# A nanobody against a DUF5776 domain, mutation by mutation

Let's begin with a lysine. It sits on a strand near the start of our target, a DUF5776 domain-containing protein from Bacillales, and offers its positive charge to a cluster of aspartates on a nanobody.

Here is the target: PRKVKTLVQCDLYNSVDFTEKHKTGGTYPPGTIFTISGMGKTKGGTPRLKTKSGYYLTANTKFVKKI

And here is the starting nanobody: EVQLVESGGGLVQPGGSLRLSCAASDYTLSTSAVGWYRQAPGKGREFVAAIDDDGDTYYADSVKGRFTISRDNSKNTVYLQMNSLRAEDTAVYYCAAHDYSKNVKIYWGQGTQVTVSS

Predicted complex (target, then binder):
Amino acid sequence: PRKVKTLVQCDLYNSVDFTEKHKTGGTYPPGTIFTISGMGKTKGGTPRLKTKSGYYLTANTKFVKKI
Amino acid sequence: EVQLVESGGGLVQPGGSLRLSCAASDYTLSTSAVGWYRQAPGKGREFVAAIDDDGDTYYADSVKGRFTISRDNSKNTVYLQMNSLRAEDTAVYYCAAHDYSKNVKIYWGQGTQVTVSS
């Protein structure tokens, strides 16, 4: 998907691994729009959305919606 | 320091119109995604409308067709035109801006009160 909207508060990460050390500090309320440039995966196969700036966002459809 | 300042709120009768402004200092809105949020007493902050850095617009279902978001880059200002106002639109309205290509911070204004009452 080219753009997604957050359904809940979401964080941006500088890695596909969503640990505390990889949080960018950016946190975004429900309704935030992100432009998606690609996908990444964790070592265990969990997909992640790659935003146009290179940071990662959850791909979980409970937390984001394609628009 | 980055500041977002909302203005244009007030008291209006049902069916009326208001235009809210969100003006930025020390921050460029033309490259930012800008959103309007509102919070009624005792409720959580809810999404109202957004304009992204490409200029595409997005609206909550409850306001679609009545509210229009726009951006004037020459004034570094985003507007929310609110038509056909209803009592349930009563809330404090906040603007928020971010340009995650520059940094990951989201900036919030202090809010402007909109009261729709007969």
């Amino acid at each position: 998907p080219r753009k997604v909207k957050t359904l809940v508060q979401c964080d941006l990460y500088n890695s596909v691994d969503f640990t505390e050390k990889h949080k960018t500090g950016g946190t975004y309320p429900p309704g935030t729009i992100f432009t998606i440039s690609g996908m990444g995966k964790t070592k265990g196969g969990t997909p992640r959305l790659k935003t146009k700036s290179g940071y990662y966002l959850t791909a979980n459809t409970k937390f984001v919606k394609k628009i | 320091e980055v500041q977002l300042v909302e203005s244009g709120g007030g008291l209006v009768q049902p069916g009326g119109s208001l235009r809210l402004s969100c003006a930025a200092s020390d921050y460029t809105l033309s490259t930012s995604a800008v959103g309007w949020y509102r919070q009624a007493p005792g409720k959580g902050r809810e999404f109202v409308a957004a304009i992204d850095d490409d200029g595409d617009t997005y609206y909550a279902d409850s306001v679609k067709g009545r509210f229009t978001i726009s951006r004037d880059n020459s004034k570094n200002t985003v507007y929310l035109q609110m038509n056909s106002l209803r009592a349930e639109d009563t809330a404090v309205y906040y603007c928020a801006a971010h340009d995650y290509s520059k940094n990951v911070k989201i900036y919030w204004g202090q809010g402007t009160q909109v009261t729709v009452s007969s």

We number each chain sequentially, without an antibody numbering scheme. Every structure and outcome you will meet is a computed prediction, untested by experiment.

That lysine is the target's Lys3, and the binder's CDR2 meets it with Asp52, Asp54 and Asp56. The binder's Asp53 pairs with the target's Lys52, and its Tyr58 rests against the target's Ile33 and Ile67. CDR3 lies along a target loop running from Thr24 through Pro29 and reaches across to Phe34. From the binder's framework, Tyr37 and Trp108 touch the target's Pro29, and Phe47 covers its Gly31.

Each mutant is made from the running best, initially this design, and compared with it.

## Valine 104 to phenylalanine

Changing valine 104 to phenylalanine seems to do nothing for predicted binding. This CDR3 residue lies against the target's Thr24, Gly26 and Tyr55, with its backbone hydrogen-bonded to Tyr28. The ring keeps all of that and finds no new partner, so the valine stays.

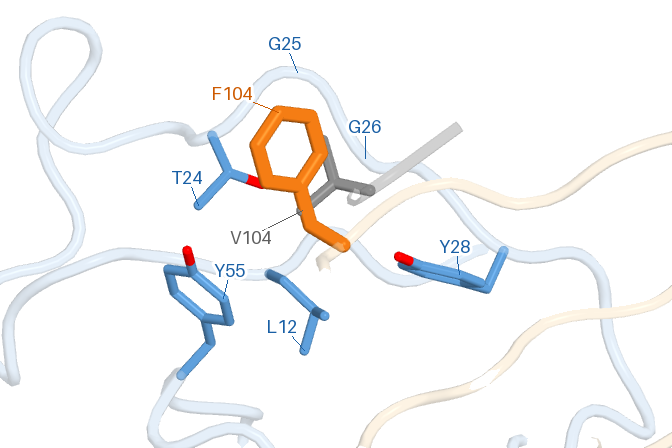
Valine 104 to phenylalanine, with the old side chain gray, the new one orange, and target residues including Thr24, Gly26 and Tyr55 blue. In every panel, a dashed line is a polar contact in that particular model; the text follows the consensus of the predictions, so the two can differ.

## Aspartate 52 to threonine, valine 104 to leucine

Together, aspartate 52 to threonine and valine 104 to leucine make for a worse predicted binder. Threonine lacks the charge that paired with the target's Lys3, and leucine reshapes the side chain facing its Tyr55. The mutant cannot be placed reliably on the target, and we cannot divide the blame.

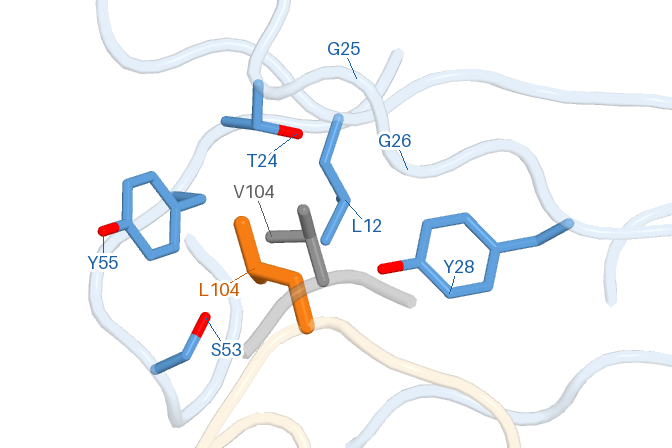
Valine 104 to leucine beside the target's Thr24, Gly26, Tyr28 and Tyr55.

## Isoleucine 106 to asparagine

The isoleucine 106 to asparagine mutant is predicted to bind about as tightly as the running best. This CDR3 side chain leaves the target's Pro29, touches Tyr28 and hydrogen-bonds to the backbone of Thr27. The binder's His98 picks up that proline, and its Asp99 and Tyr100 engage Tyr28, while its Val104 loses a hydrogen bond there. The gains and losses may cancel, and we keep isoleucine.

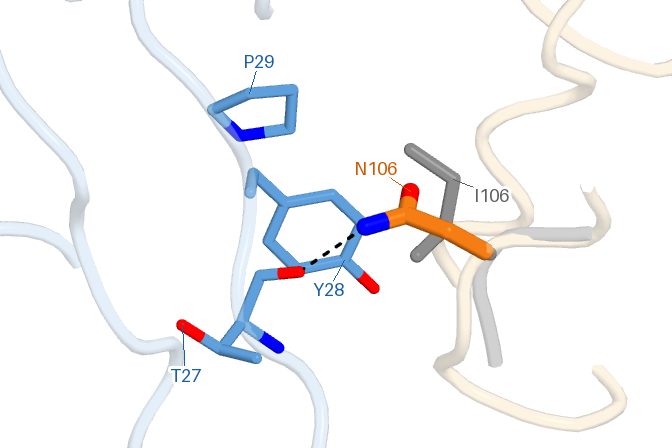
Isoleucine 106 to asparagine beside the target's Thr27, Tyr28 and Pro29.

## Tyrosine 58 to serine, tyrosine 100 to aspartate

Pairing tyrosine 58 to serine with tyrosine 100 to aspartate appears to leave predicted binding where it was. Serine gives up the target's Ile33 and Ile67 and only grazes Lys5. In CDR3, aspartate keeps the tyrosine's contact with the target's Phe34 and its hydrogen bond to the Thr35 backbone, and adds backbone bonding to Ser53. One mutation might be offsetting the other; neither is retained.

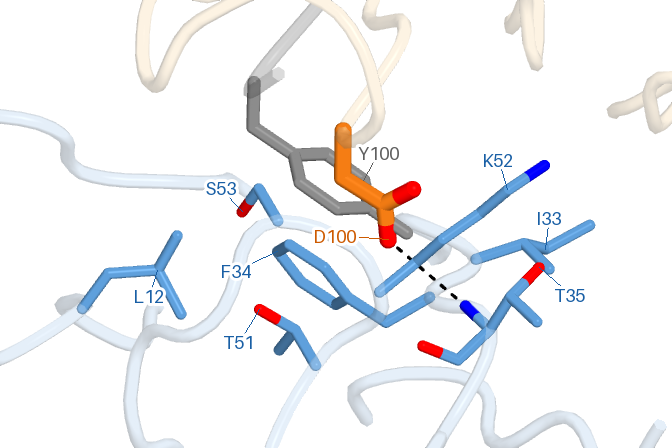
Tyrosine 100 to aspartate near the target's Phe34, Thr35 and Ser53.

## Tyrosine 100 to phenylalanine

Against this target, tyrosine 100 to phenylalanine gives an essentially unchanged binder in the prediction. With the hydroxyl goes the hydrogen bond to the target's Thr35 backbone, while the ring stays on Phe34 and trades Thr51 and Lys52 for Ser53. That bond is apparently dispensable here, but removing it earns nothing.

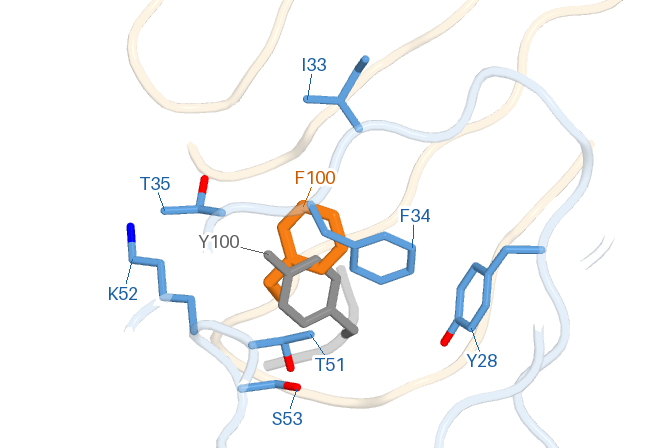
Tyrosine 100 to phenylalanine near the target's Phe34, Thr35 and Ser53.

## Aspartate 54 to glycine, valine 104 to leucine

With aspartate 54 to glycine and valine 104 to leucine, we expect weaker binding than the running best. Glycine removes a carboxylate from the target's Lys3, and no trustworthy pose emerges. Notice that both leucine mutants also lose an aspartate, so we cannot judge leucine itself.

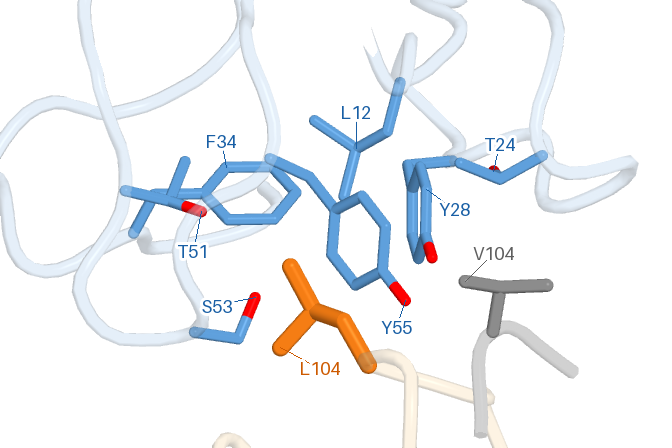
Valine 104 to leucine near the target's Leu12, Thr24, Tyr28 and Tyr55.

## Histidine 98 to tyrosine, valine 104 to serine

Histidine 98 to tyrosine, together with valine 104 to serine, seems to make no difference to predicted binding. The new CDR3 tyrosine keeps the histidine's contacts with the target's Tyr28 and Thr32 and adds a hydrogen bond to the Ile33 backbone. Serine loses the valine's packing but keeps its backbone bond to the target's Tyr28. This may be an even trade, and we leave it behind.

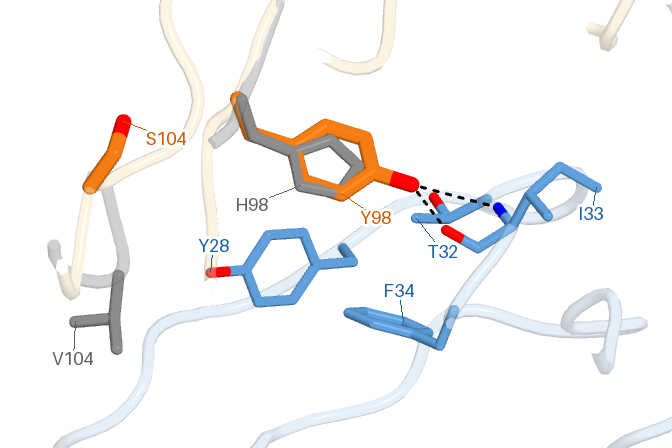
Histidine 98 to tyrosine and valine 104 to serine, with the old binder laid onto the new pose, near the target's Tyr28, Thr32 and Ile33.

## Valine 104 to methionine

Valine 104 to methionine probably makes for a worse binder, though this prediction carries some doubt. Where valine sat against the target's Thr24, Gly26 and Tyr55, we now have no dependable pose to inspect. Size alone is an unlikely cause, since phenylalanine fits; methionine's flexibility might matter.

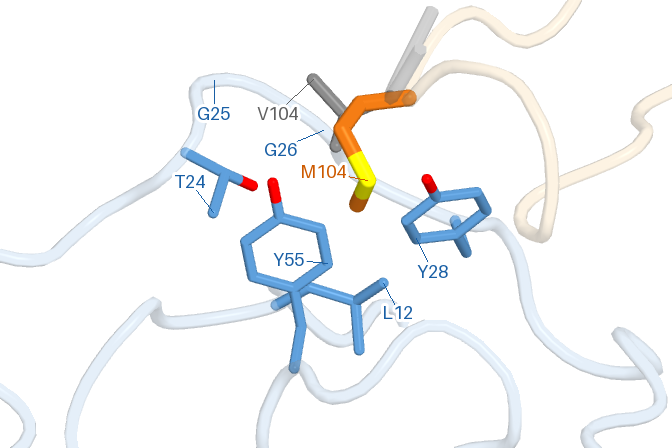
Valine 104 to methionine near the target's Thr24, Gly26 and Tyr55.

## Aspartate 54 to phenylalanine

The aspartate 54 to phenylalanine mutant is predicted to bind less tightly than the running best. A ring cannot supply the salt bridge to the target's Lys3, and the binder's position becomes uncertain. Both replacements of Asp54 remove its charge and both mutants fare worse, suggesting that the charge matters.

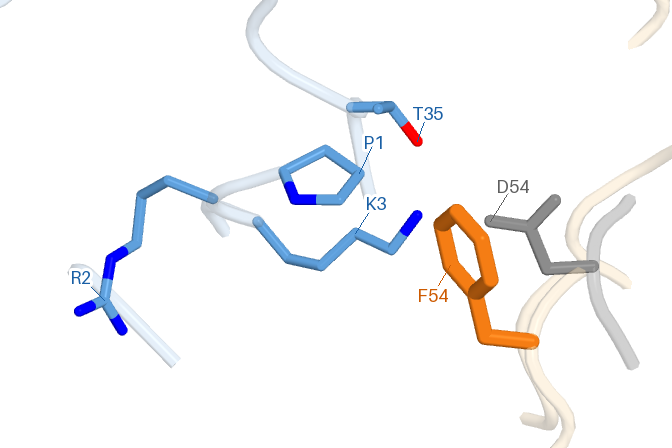
Aspartate 54 to phenylalanine near the target's Arg2 and Lys3.

## Tyrosine 58 to lysine

Changing tyrosine 58 to lysine seems to hurt predicted binding. We lose the ring that covered the target's Ile33 and Ile67, and no convincing complex results. Serine was tolerated here, albeit alongside another mutation, so the trouble may be a positive charge beside those isoleucines and the target's Lys3.

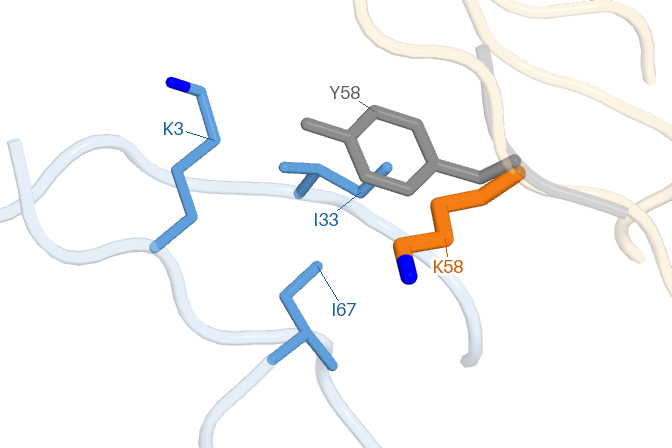
Tyrosine 58 to lysine near the target's Lys3, Ile33 and Ile67.

## Tyrosine 100 to arginine

Tyrosine 100 to arginine leaves us with much the same predicted binder. Arginine gives up the target's Phe34 and Thr35 and lies against Lys52, putting like charges close together. Meanwhile the backbone of the binder's Lys102 gains a hydrogen bond to the target's Tyr55, which may compensate. The tyrosine stays.

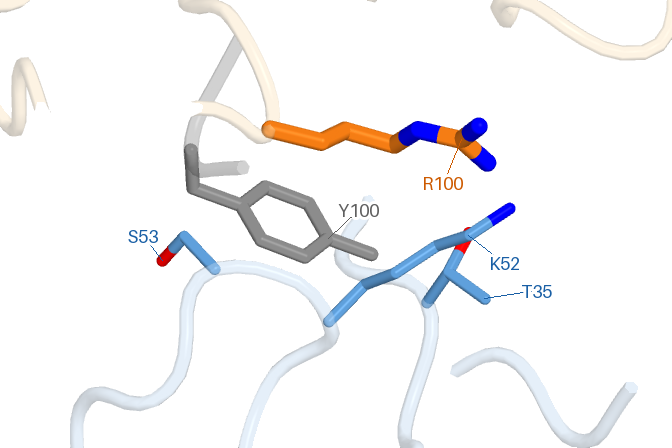
Tyrosine 100 to arginine, with the old binder laid onto the new pose, near the target's Thr35, Lys52 and Ser53.

## Histidine 98 to phenylalanine, tyrosine 100 to leucine

The mutant combining histidine 98 to phenylalanine and tyrosine 100 to leucine is expected to bind more weakly than the running best. Neither new side chain can hydrogen-bond, and the old contacts around the target's Tyr28, Thr32 and Phe34 give way to an uncertain pose. We cannot tell which mutation is responsible.

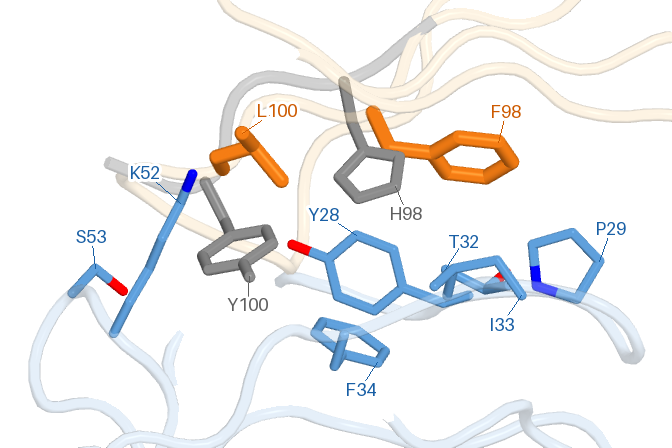
Histidine 98 to phenylalanine and tyrosine 100 to leucine, laid onto the earlier design's pose, near the target's Tyr28, Thr32 and Phe34.

## Isoleucine 106 to threonine

Changing isoleucine 106 to threonine seems to help predicted binding a great deal. Threonine hydrogen-bonds to the target's Thr27 backbone while staying against Pro29. The binder's His98 also reaches that proline, and its Asp99 and Tyr100 engage the target's Tyr28.

Now, asparagine made those same new contacts without benefit. The difference may be that threonine, branched like isoleucine, adds the polar bond while preserving the local fit. This becomes the running best.

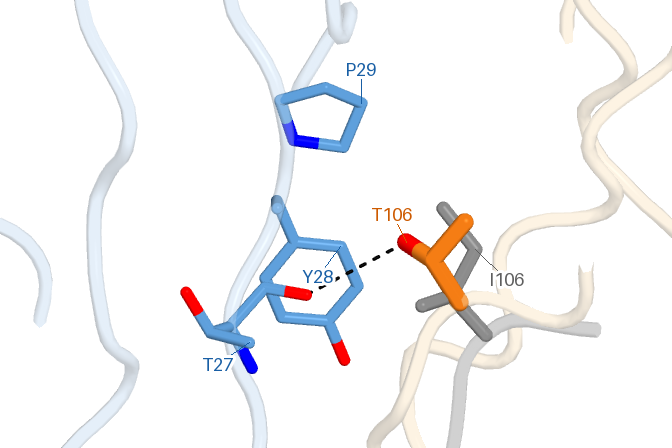
Isoleucine 106 to threonine beside the target's Thr27, Tyr28 and Pro29.

## Aspartate 99 to glutamine, lysine 105 to arginine

Aspartate 99 to glutamine with lysine 105 to arginine makes for a poorer predicted binder. Both CDR3 positions bond to the target's Tyr28 through their backbones, before and after. But the binder's Val104 loses contact with the target's Leu12 and a backbone bond to Gly26, and the binder's Asp52 leaves the target's Ile33. The harm may be indirect, through loop shape.

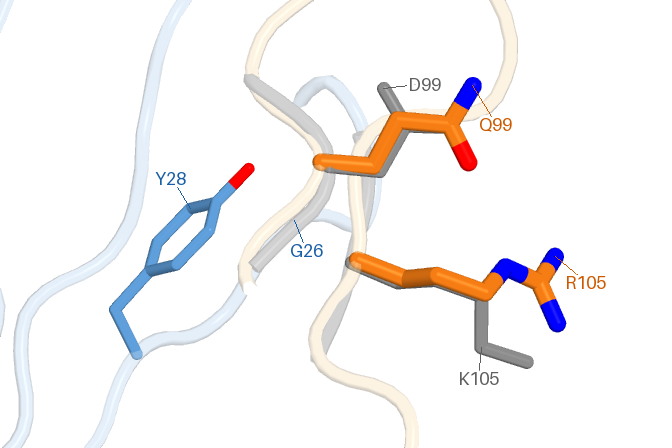
Aspartate 99 to glutamine and lysine 105 to arginine near the target's Gly26 and Tyr28.

## Tyrosine 100 to lysine

The tyrosine 100 to lysine mutant is computed to bind less tightly than the running best. By now the tyrosine touches the target's Tyr28, Thr32 and Phe34, and hydrogen-bonds to Ser53 and the Ile33 backbone. Lysine keeps all but Thr32. Elsewhere the binder's Asp52, Val104 and Thr106 each lose some packing, so the ring may be steadying this version of the interface.

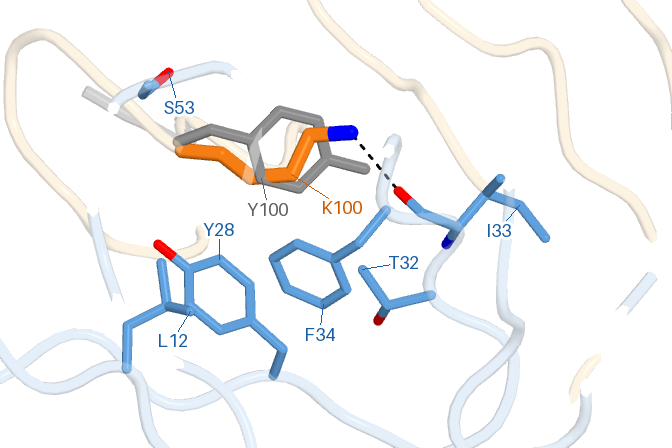
Tyrosine 100 to lysine near the target's Tyr28, Thr32, Ile33 and Phe34.

## Valine 104 to proline

Changing valine 104 to proline appears to help predicted binding. Proline keeps the target's Thr24 and Tyr55, but loses Leu12, Tyr28 and the backbone bond to Gly26. In return, the backbones of the binder's Ser101 and Thr106 bond to the target's Tyr55 and Thr27, respectively. Proline restricts backbone motion, so it may hold CDR3 in a suitable shape. We carry it forward with Thr106.

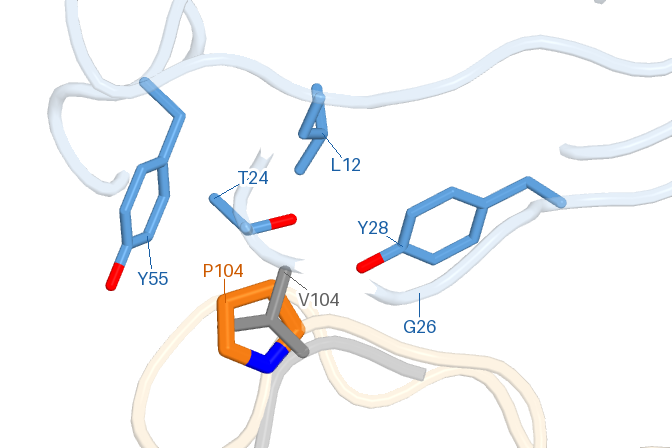
Valine 104 to proline near the target's Thr24, Gly26 and Tyr55.

## Tyrosine 100 to arginine, alongside Pro104 and Thr106

In this setting, tyrosine 100 to arginine makes for a worse predicted binder. Arginine keeps the target's Tyr28, Ile33 and Phe34 but loses Thr32 and Ser53, and the binder's Thr106 loses its backbone-to-backbone bond with the target's Thr27. The same mutation was neutral earlier, so its effect seems to depend on the surrounding loop.

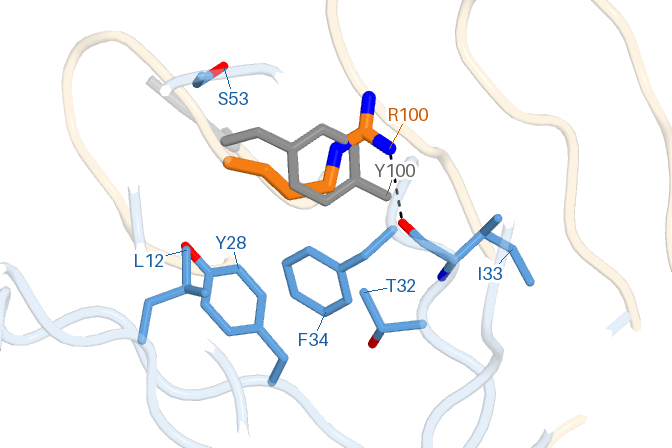
Tyrosine 100 to arginine near the target's Tyr28, Thr32, Phe34 and Ser53.

## Histidine 98 to leucine, tyrosine 100 to lysine

With histidine 98 to leucine and tyrosine 100 to lysine, the mutant is predicted to bind more tightly than the running best. Leucine offers a nonpolar surface to the target's Tyr28 and Pro29. Lysine lies along the target's Tyr28 and Phe34 and keeps the Ile33 backbone bond, though not the bond to Ser53. Both leave Thr32.

The binder's Tyr58 gains a hydrogen bond to the target's Lys3, while its Tyr37 loses one to the target's Pro30, and its Thr106 loses Pro29 and the backbone-to-backbone bond with Thr27. These contacts don't clearly explain the gain. Lysine alone hurt before proline arrived, and leucine is never tested alone, so we credit the pair and keep both.

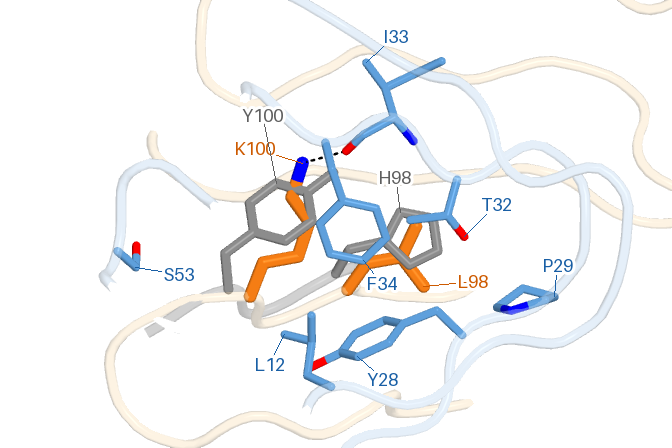
Histidine 98 to leucine and tyrosine 100 to lysine near the target's Tyr28, Pro29, Ile33 and Phe34.

## Aspartate 99 to phenylalanine

Changing aspartate 99 to phenylalanine seems to hurt predicted binding badly. Its backbone bond to the target's Tyr28 survives, and the binder's Asp54 even gains a salt bridge to the target's Lys52, so the contacts don't account for the drop. As with the glutamine mutant, we may be removing an aspartate that supports CDR3's shape, and so it stays.

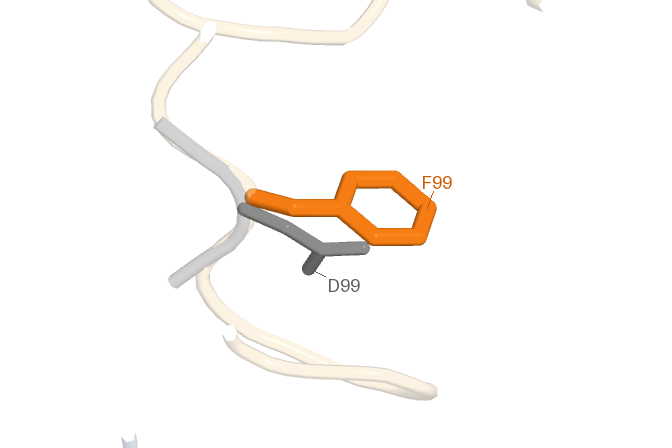
Aspartate 99 to phenylalanine, with no target residue close enough to be drawn.

## What this target asks of a binder

Our best design carries isoleucine 106 to threonine, valine 104 to proline, histidine 98 to leucine and tyrosine 100 to lysine. It has a confidently modelled interface and is predicted to bind far better than the start.

Here is its sequence: EVQLVESGGGLVQPGGSLRLSCAASDYTLSTSAVGWYRQAPGKGREFVAAIDDDGDTYYADSVKGRFTISRDNSKNTVYLQMNSLRAEDTAVYYCAALDKSKNPKTYWGQGTQVTVSS

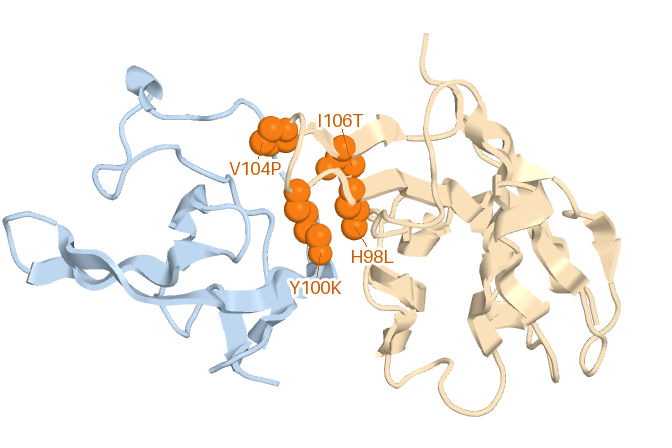
The final complex, with the target pale blue, the binder pale orange and the side chains that differ from the start as orange spheres.

So what do the predictions favor? Around the target's Lys3, they favor an acidic CDR2, with Asp54 the best-supported case, and Tyr58 covering the target's Ile33 and Ile67. The binder's Asp53 and its framework aromatics also stay in contact, though we never vary them.

Along the target's loop, they favor a small, branched hydrogen-bonding side chain at binder position 106, facing the Thr27 backbone, and proline at 104, against Thr24 and Tyr55. With those in place, the binder's Leu98 and Lys100 work as a pair over the target's Tyr28, Pro29 and Phe34.

They argue against stripping charge from CDR2, putting lysine at binder position 58, installing lysine or arginine alone at 100 once Thr106 is present, and probably methionine at 104. And they favor leaving the binder's Asp99 alone, even though only its backbone meets the target.